# Side-chain swaps in a minibinder against an ASCH domain

The target is an ASCH domain-containing protein from Bacteroidales, possibly represented here by a single domain. Its site combines strands, helices and loops, with aromatic side chains lying among charged ones.

Target sequence: MTTQEKEKTVVITLAKKFFAKHISSGKNTNFRKHLEEGRKIHTIRSNYDMWSHDINKINNGGYVLSIRQWQDKPYRSRQEEIKRLSKVGYERITMEYNPDTKEIKAIINGRQYLDVRKIAENDGLRWEDFTDWFFGQGMKKTLFQGIIIHFTDFRYQR

Starting 64-residue minibinder: MTVAEVLEEYEFLLWFGETEELAKILLKKFGKKAIKELDKLIEKEELRYIRNNLKKIKEIIINA

The two are predicted to dock like this:
Amino acid sequence: MTTQEKEKTVVITLAKKFFAKHISSGKNTNFRKHLEEGRKIHTIRSNYDMWSHDINKINNGGYVLSIRQWQDKPYRSRQEEIKRLSKVGYERITMEYNPDTKEIKAIINGRQYLDVRKIAENDGLRWEDFTDWFFGQGMKKTLFQGIIIHFTDFRYQR
Amino acid sequence: MTVAEVLEEYEFLLWFGETEELAKILLKKFGKKAIKELDKLIEKEELRYIRNNLKKIKEIIINA
């Protein structure tokens, strides 16, 4: 006898506060507020292969994305689900940072996207916080490779 | 200072999967004694992508 199984989930968490070494360390990211207001329409993560695989499971109909945030301290408190999605998009992103000019060049799905500050806005971050998130915090790398996980139907490359 | 406290200080490395750099930090501070605490942290970690990064860090330390 087959019964309806518990819905399978892919979990992603949004940081509640900026990390210890970030220029805005200890301040609220407001990612939940921005997500709920429709201002944060995606998140950007490393490891394109793992995330694209997980997202394909969602879009194939067997899984949902559970967007969560820690209720209190990270890793030591319950996660609160703040949104649930049954359809999730993604695009490949590479960002190259010039530490002399503090500018970022973005390649999305193999094609340069010129309005890079729009990427930060859609990620729910001020430009300076976005830049420090990926290329600051003591990291010396100037190259980020990863995935844009789209919470809406918006796409940078059509 | 514990392994957990170091991981909290360098949470951005764990989040971004900078496992080689984080393993070097843990080796410098604790040597291979970090492995036992890492095992406990891996067992308790609910987020698959973080748990995978912790496992990679452990493997690097084992093979150091």
């Amino acid at each position: 006898m087959t019964t309806q199984e518990k819905e399978k989930t892919v979990v992603i968490t949004l940081a509640k506060k900026f990390f210890a070494k970030h220029i805005s360390s200890g301040k609220n990211t407001n990612f939940r507020k921005h997500l709920e207001e429709g201002r944060k329409i995606h998140t950007i993560r490393s490891n394109y292969d793992m995330w694209s695989h997980d997202i394909n499971k969602i879009n194939n109909g067997g899984y949902v994305l559970s967007i969560r945030q820690w209720q209190d301290k990270p890793y030591r408190s319950r996660q609160e689900e703040i949104k649930r999605l049954s359809k999730v998009g993604y695009e490949r992103i590479t960002m190259e940072y010039n530490p002399d000019t503090k500018e970022i060049k973005a390649i999305i799905n193999g094609r340069q996207y010129l309005d890079v500050r729009k990427i930060a806005e859609n990620d729910g971050l001020r430009w300076e916080d976005f830049t420090d998130w990926f290329f600051g915090q003591g990291m010396k790398k100037t190259l980020f490779q990863g995935i844009i996980i789209h919470f809406t139907d918006f796409r940078y490359q059509r | 200072m514990t392994v957990a406290e170091v991981l909290e200080e360098y949470e951005f490395l764990l989040w971004f999967g900078e496992t080689e750099e984080l393993a070097k930090i843990l080796l410098k501070k604790f040597g291979k004694k970090a492995i036992k605490e890492l095992d406990k942290l891996i067992e308790k970690e609910e987020l698959r992508y973080i748990r995978n990064n912790l496992k990679k860090i452990k493997e690097i330390i084992i093979n150091a």

The starting binder's helix 1 lay against target F19, K21, W133 and F134, while helix 4 and the preceding loop met target T13, M50, W51 and Y75. All structures and effects on binding were predicted, and none was measured in a laboratory.

Each mutant was compared with the parent, the best design up to that point. Residues belong to the binder unless labelled as the target's.

## 1. E9→Q + Y49→K

Computed binding went down sharply with E9→Q + Y49→K. In the parent, E9 formed a salt bridge with target K21, while Y49 in helix 4 hydrogen-bonded to target T13 and R45 and rested against target M50 and W51. Glutamine lacks the charge and lysine the ring, but the mutant could not be placed reliably, leaving the cause open.

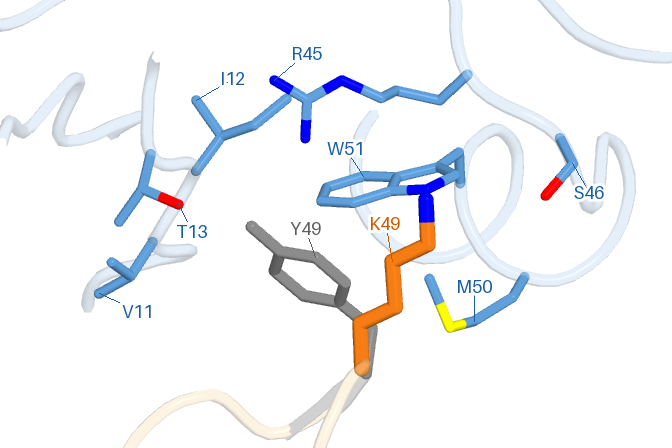
Y49→K overlaid on the parent's pose near target T13, R45, M50 and W51, with the old side chain gray, the new one orange and target residues blue. The close-ups each come from a single predicted structure, whose polar contacts are dashed; a bond that most other predictions lack is treated as absent in the text.

## 2. E9→K + E46→R

The E9→K + E46→R mutant ranked far worse. Loop residue E46 had only grazed target Q79. Both swaps reversed a negative charge, and K9 might have repelled target K21, although no dependable binding geometry emerged to check this.

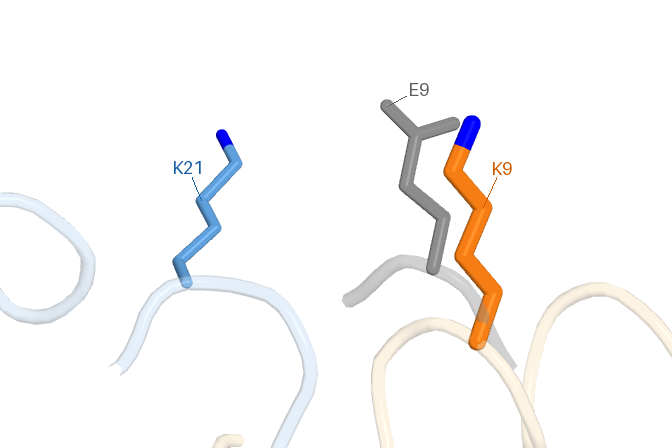
E9→K beside target K21.

## 3. E9→Q + F16→A

E9→Q + F16→A gave a much poorer predicted binder, whose position on the target was uncertain. F16 in helix 1 had nestled among target W133, F134, M139 and F144. Alanine would leave that hydrophobic patch largely uncovered, a plausible cost that could not be separated from the lost charge at position 9.

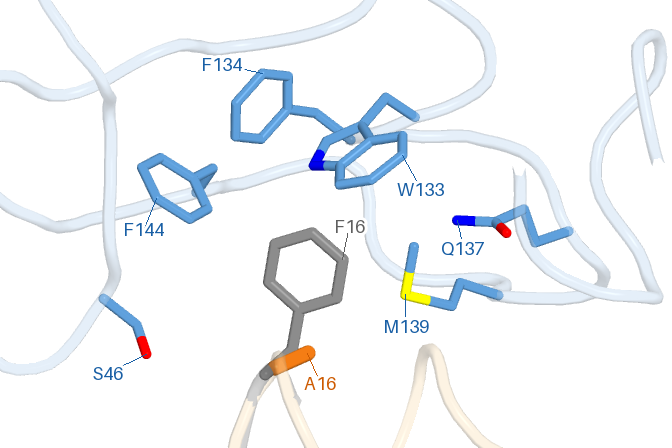
F16→A superimposed on the parent's pose near target W133, F134, M139 and F144.

## 4. Y10→F + E11→R

Y10→F + E11→R was predicted to destabilize the complex severely. These helix 1 neighbours had leaned on target K21 and F19, respectively. One swap removed a hydroxyl and the other brought positive charge toward a lysine-bearing loop, but without a trustworthy pose neither could be blamed.

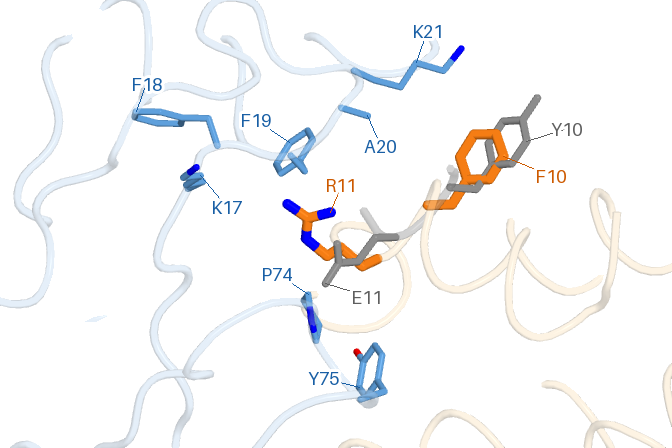
Y10→F + E11→R near target K17, F19 and K21.

## 5. F12→Y + F16→W

With F12→Y + F16→W, computed binding went down steeply and the docking became unreliable. F12 in helix 1 had contacted target F19, K21, Q137 and M139, sharing that methionine with F16. Both replacements were aromatic but larger and more polar, so they may have fitted the shared surface poorly.

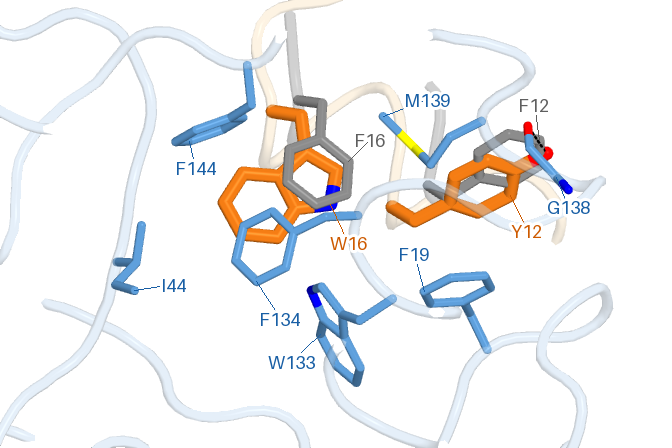
F12→Y + F16→W among target F19, W133, F134, M139 and F144.

## 6. E11→S + E18→L

The combination E11→S + E18→L ranked far below the parent. Serine shortened the side chain against target F19, and leucine could not keep the salt bridge from loop residue E18 to target K141. The modelled placement was too doubtful to show which loss mattered.

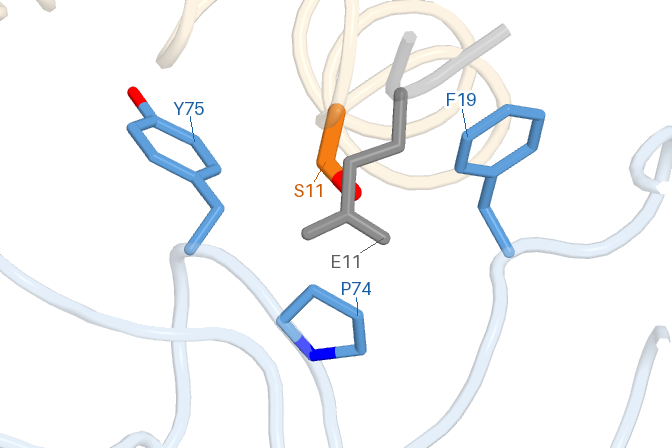
E11→S near target F19, P74 and Y75.

## 7. E11→Q + F16→A

A far poorer predicted binder resulted from E11→Q + F16→A, with no well-defined pose. Glutamine preserved the length of E11 but not its charge. As in mutant 3, removing the F16 ring from its hydrophobic patch was a likely cause, though that swap was never tested alone.

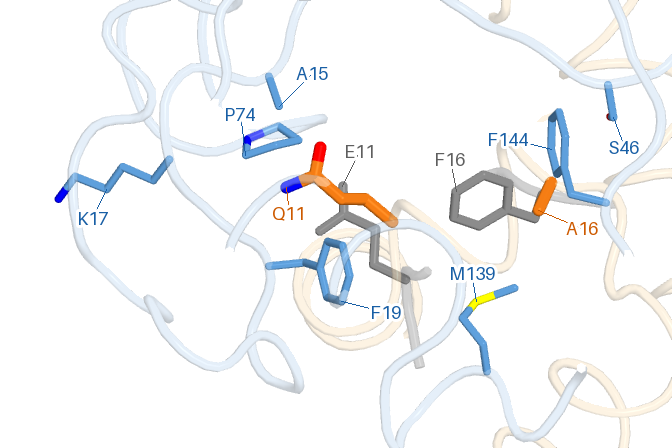
E11→Q + F16→A near target F19, S46, M139 and F144.

## 8. E8→D + E11→F

Computed binding went up sharply with E8→D + E11→F. In helix 1, E8 had made no lasting contact, whereas the shorter D8 formed salt bridges with target K73 and R76. F11 kept the contact with target F19 and added target W70, P74 and Y75, while Y49 lost a hydrogen bond to target T13.

Charge pairing and ring packing may both have helped to secure helix 1 against this target loop. The mutant became the parent, carrying both swaps forward.

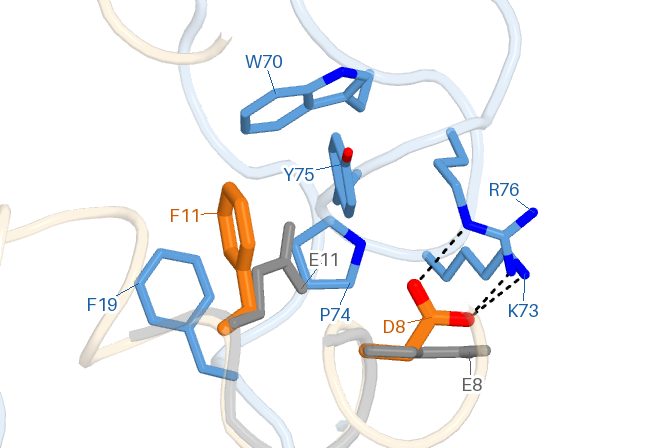
E8→D + E11→F beside target F19, W70, K73, P74, Y75 and R76.

## 9. F12→W + L47→D

F12→W + L47→D left computed binding essentially unchanged. W12 kept most of the phenylalanine's contacts and hydrogen-bonded to the backbone of target Q137. In the loop before helix 4, D47 gave up leucine's packing against target W70 and Q79 but hydrogen-bonded to the backbone of target T13. Salt bridges to target K21 and K73 disappeared as one from E5 to target R76 formed. Gains perhaps offset losses, and the parent was kept.

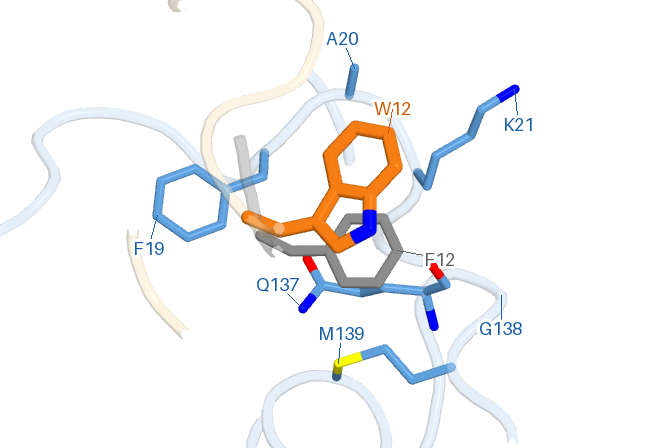
F12→W near target F19, K21, Q137 and M139.

## 10. F12→W + W15→M

The F12→W + W15→M mutant ranked far worse. W15 in helix 1 had spanned target F19, R45, W70 and W133, whereas methionine only skimmed the surface. W12 shifted toward target A20 and G138, and F11 and F16 lost contact with target F19 and F134, respectively. Since mutant 9 had tolerated W12, losing the broad ring at position 15 was the likelier cause.

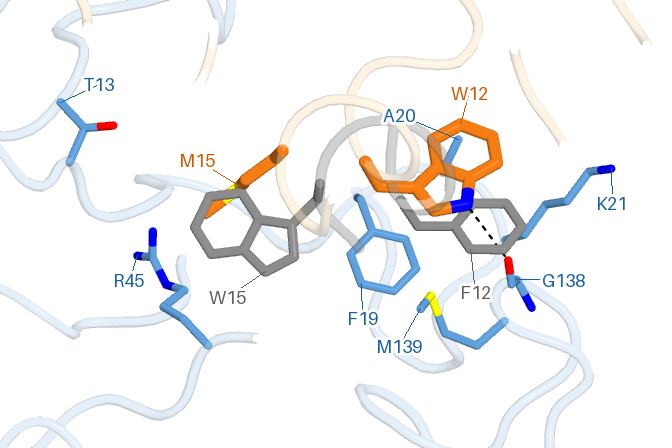
F12→W + W15→M near target F19, A20, R45, G138 and M139.

## 11. F11→D + L47→D

F11→D + L47→D was predicted to stabilize the complex. D11 stayed against target F19 and exchanged the ring's contacts with target W70, P74 and Y75 for a hydrogen bond to the backbone of target A20. D47 again bonded to the backbone of target T13 while touching target V11. W15 gained contact with target F134, although the salt bridges from D8 to target K73 and E9 to target K21 were lost.

Short carboxylates are good acceptors for exposed backbone NH groups, which may explain the gain, but neither swap was isolated. Both passed into the new parent, alongside D8.

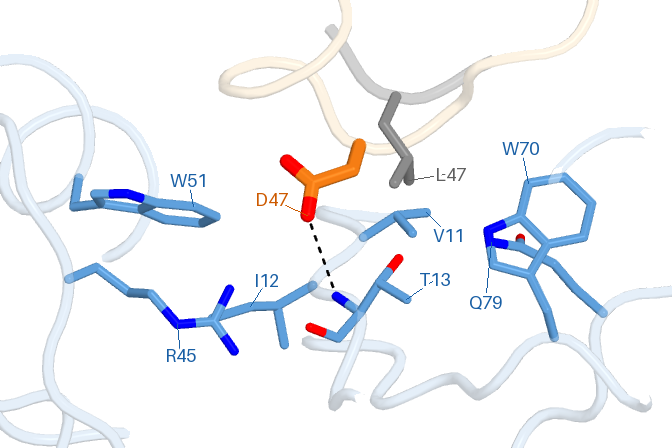
L47→D near target V11, T13, R45 and W70.

## 12. W15→M + I61→V

W15→M + I61→V made a poorer predicted binder. M15 retained contact with target W133 but lost target F19, R45 and F134, and D11 moved from target F19 to Y75. Position 61 in helix 4 had no steady target contact with either residue, so the result again pointed to the missing tryptophan, though an effect on the binder's fold remained possible.

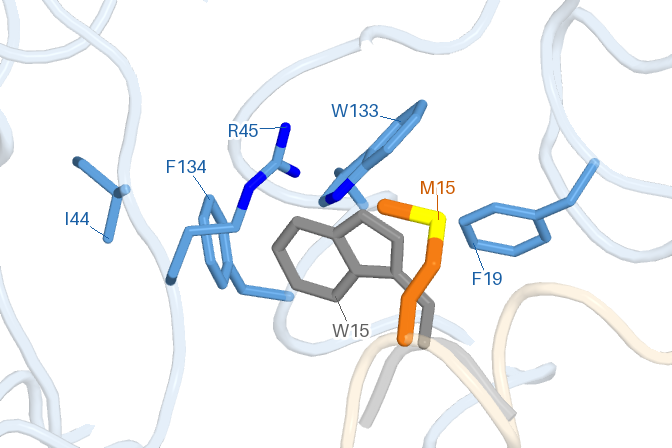
W15→M among target F19, R45, W133 and F134.

## 13. W15→D + R48→V

Computed binding went down heavily with W15→D + R48→V. D15 merely brushed target S46, abandoning the tryptophan's largely aromatic surroundings. In helix 4, V48 lost both the arginine's salt bridge with target D54 and its packing against target M50. Weakening two separate parts of the interface probably accounted for the large drop.

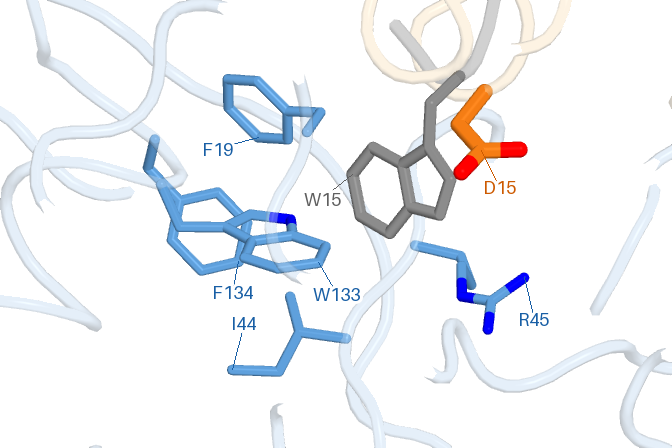
W15→D near target F19, R45, W133 and F134.

## 14. T2→S + F12→W

The T2→S + F12→W mutant ranked level with the parent, which was retained. Neither residue at position 2, in the N-terminal loop, engaged the target steadily. W12 held on to target F19 and K21 and exchanged target Q137 and M139 for A20, suggesting room for a larger ring but no advantage from it.

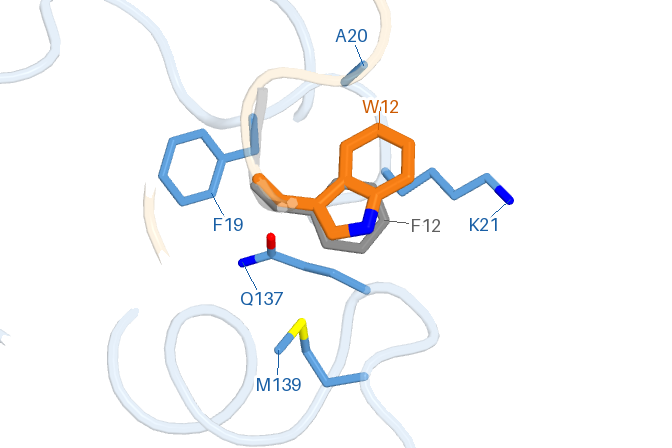
F12→W beside target F19, A20, K21, Q137 and M139.

## 15. A4→V + E5→A

A4→V + E5→A made no appreciable difference to computed binding and was not carried forward. At the start of helix 1, V4 added target Y75 to the alanine's contact with target R76, while A5 lost a glancing touch on that arginine. These peripheral contacts apparently counted for little.

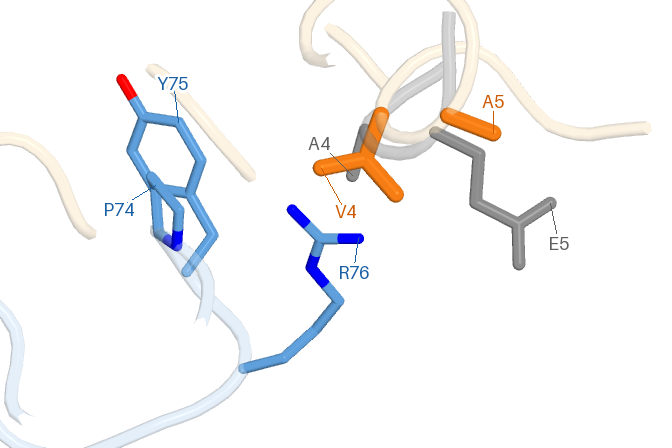
A4→V + E5→A near target P74, Y75 and R76.

## 16. F12→W + R48→K

Predicted stability held steady with F12→W + R48→K, so the parent stayed. W12 exchanged target Q137 for A20. K48 reproduced the arginine's contact with target M50 and salt bridge with target D54, consistent with either long, positive side chain suiting this position.

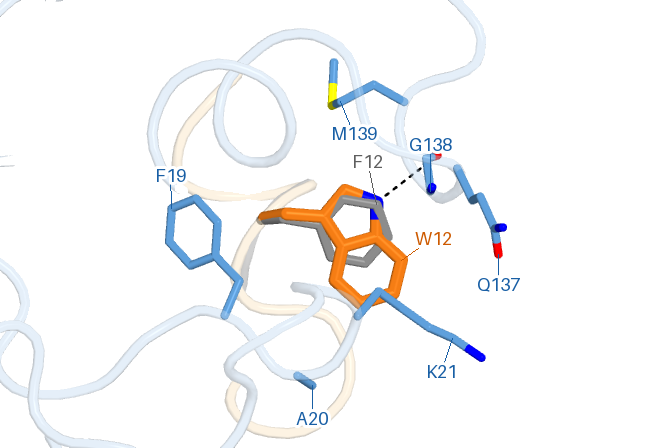
F12→W among target F19, A20, K21, Q137 and M139.

## 17. E9→L + E18→Y

E9→L + E18→Y gave a comparable predicted binder and was not adopted. L9, like the parent's E9, only grazed target A20 and K21. Y18 replaced the salt bridge to target K141 with packing on target M139, and D47 gained a salt bridge with target R45. Neither glutamate seemed essential in this parent, cautioning against blaming their removal for the earlier declines.

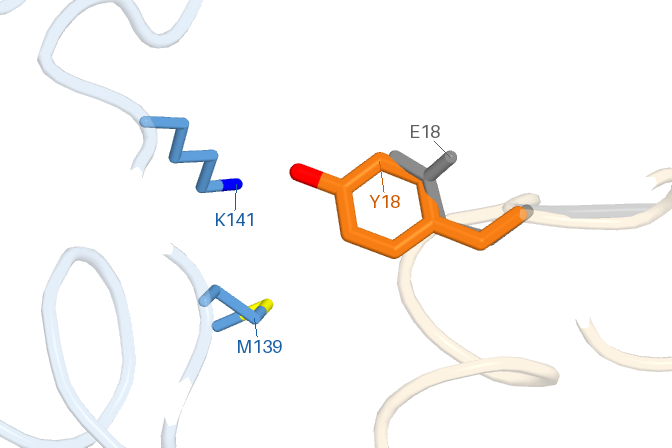
E18→Y near target M139 and K141.

## The final design and what the predictions favor

Mutant 11 was the best design overall. Carrying E8→D + E11→D + L47→D relative to the start, it ranked far better than the starting binder and had a confidently predicted interface.

Final sequence: MTVAEVLDEYDFLLWFGETEELAKILLKKFGKKAIKELDKLIEKEEDRYIRNNLKKIKEIIINA

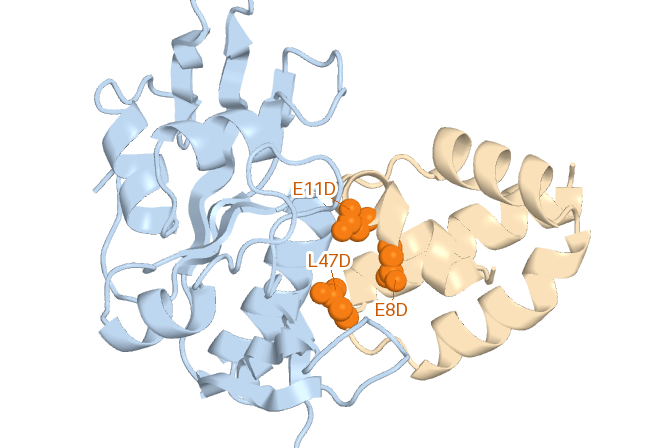
The final complex, with the target pale blue, the binder pale orange and side chains that differ from the start as orange spheres.

The predictions favor an aromatic face on helix 1: tryptophan at 15 against target F19, R45, W133 and F134, phenylalanine at 16 against target W133, F134, M139 and F144, and phenylalanine or tryptophan at 12 beside target F19 and K21. Around it, they favor aspartates at 8, pairing with target R76, and at 11 and 47, bonding to the backbone of target A20 and T13. On helix 4, they support arginine or lysine at 48 opposite target D54, and retaining Y49 against target M50 and W51.

Positions 2, 4, 5, 9 and 18 appeared tolerant in the final parent. Because swaps came in pairs, individual assignments remain inferences. The predictions argue most consistently against smaller, nonaromatic residues at 15 and 16, and more tentatively against enlarging F16, removing the charge at 48, or introducing positive charge at 9, 11, 46 or 49.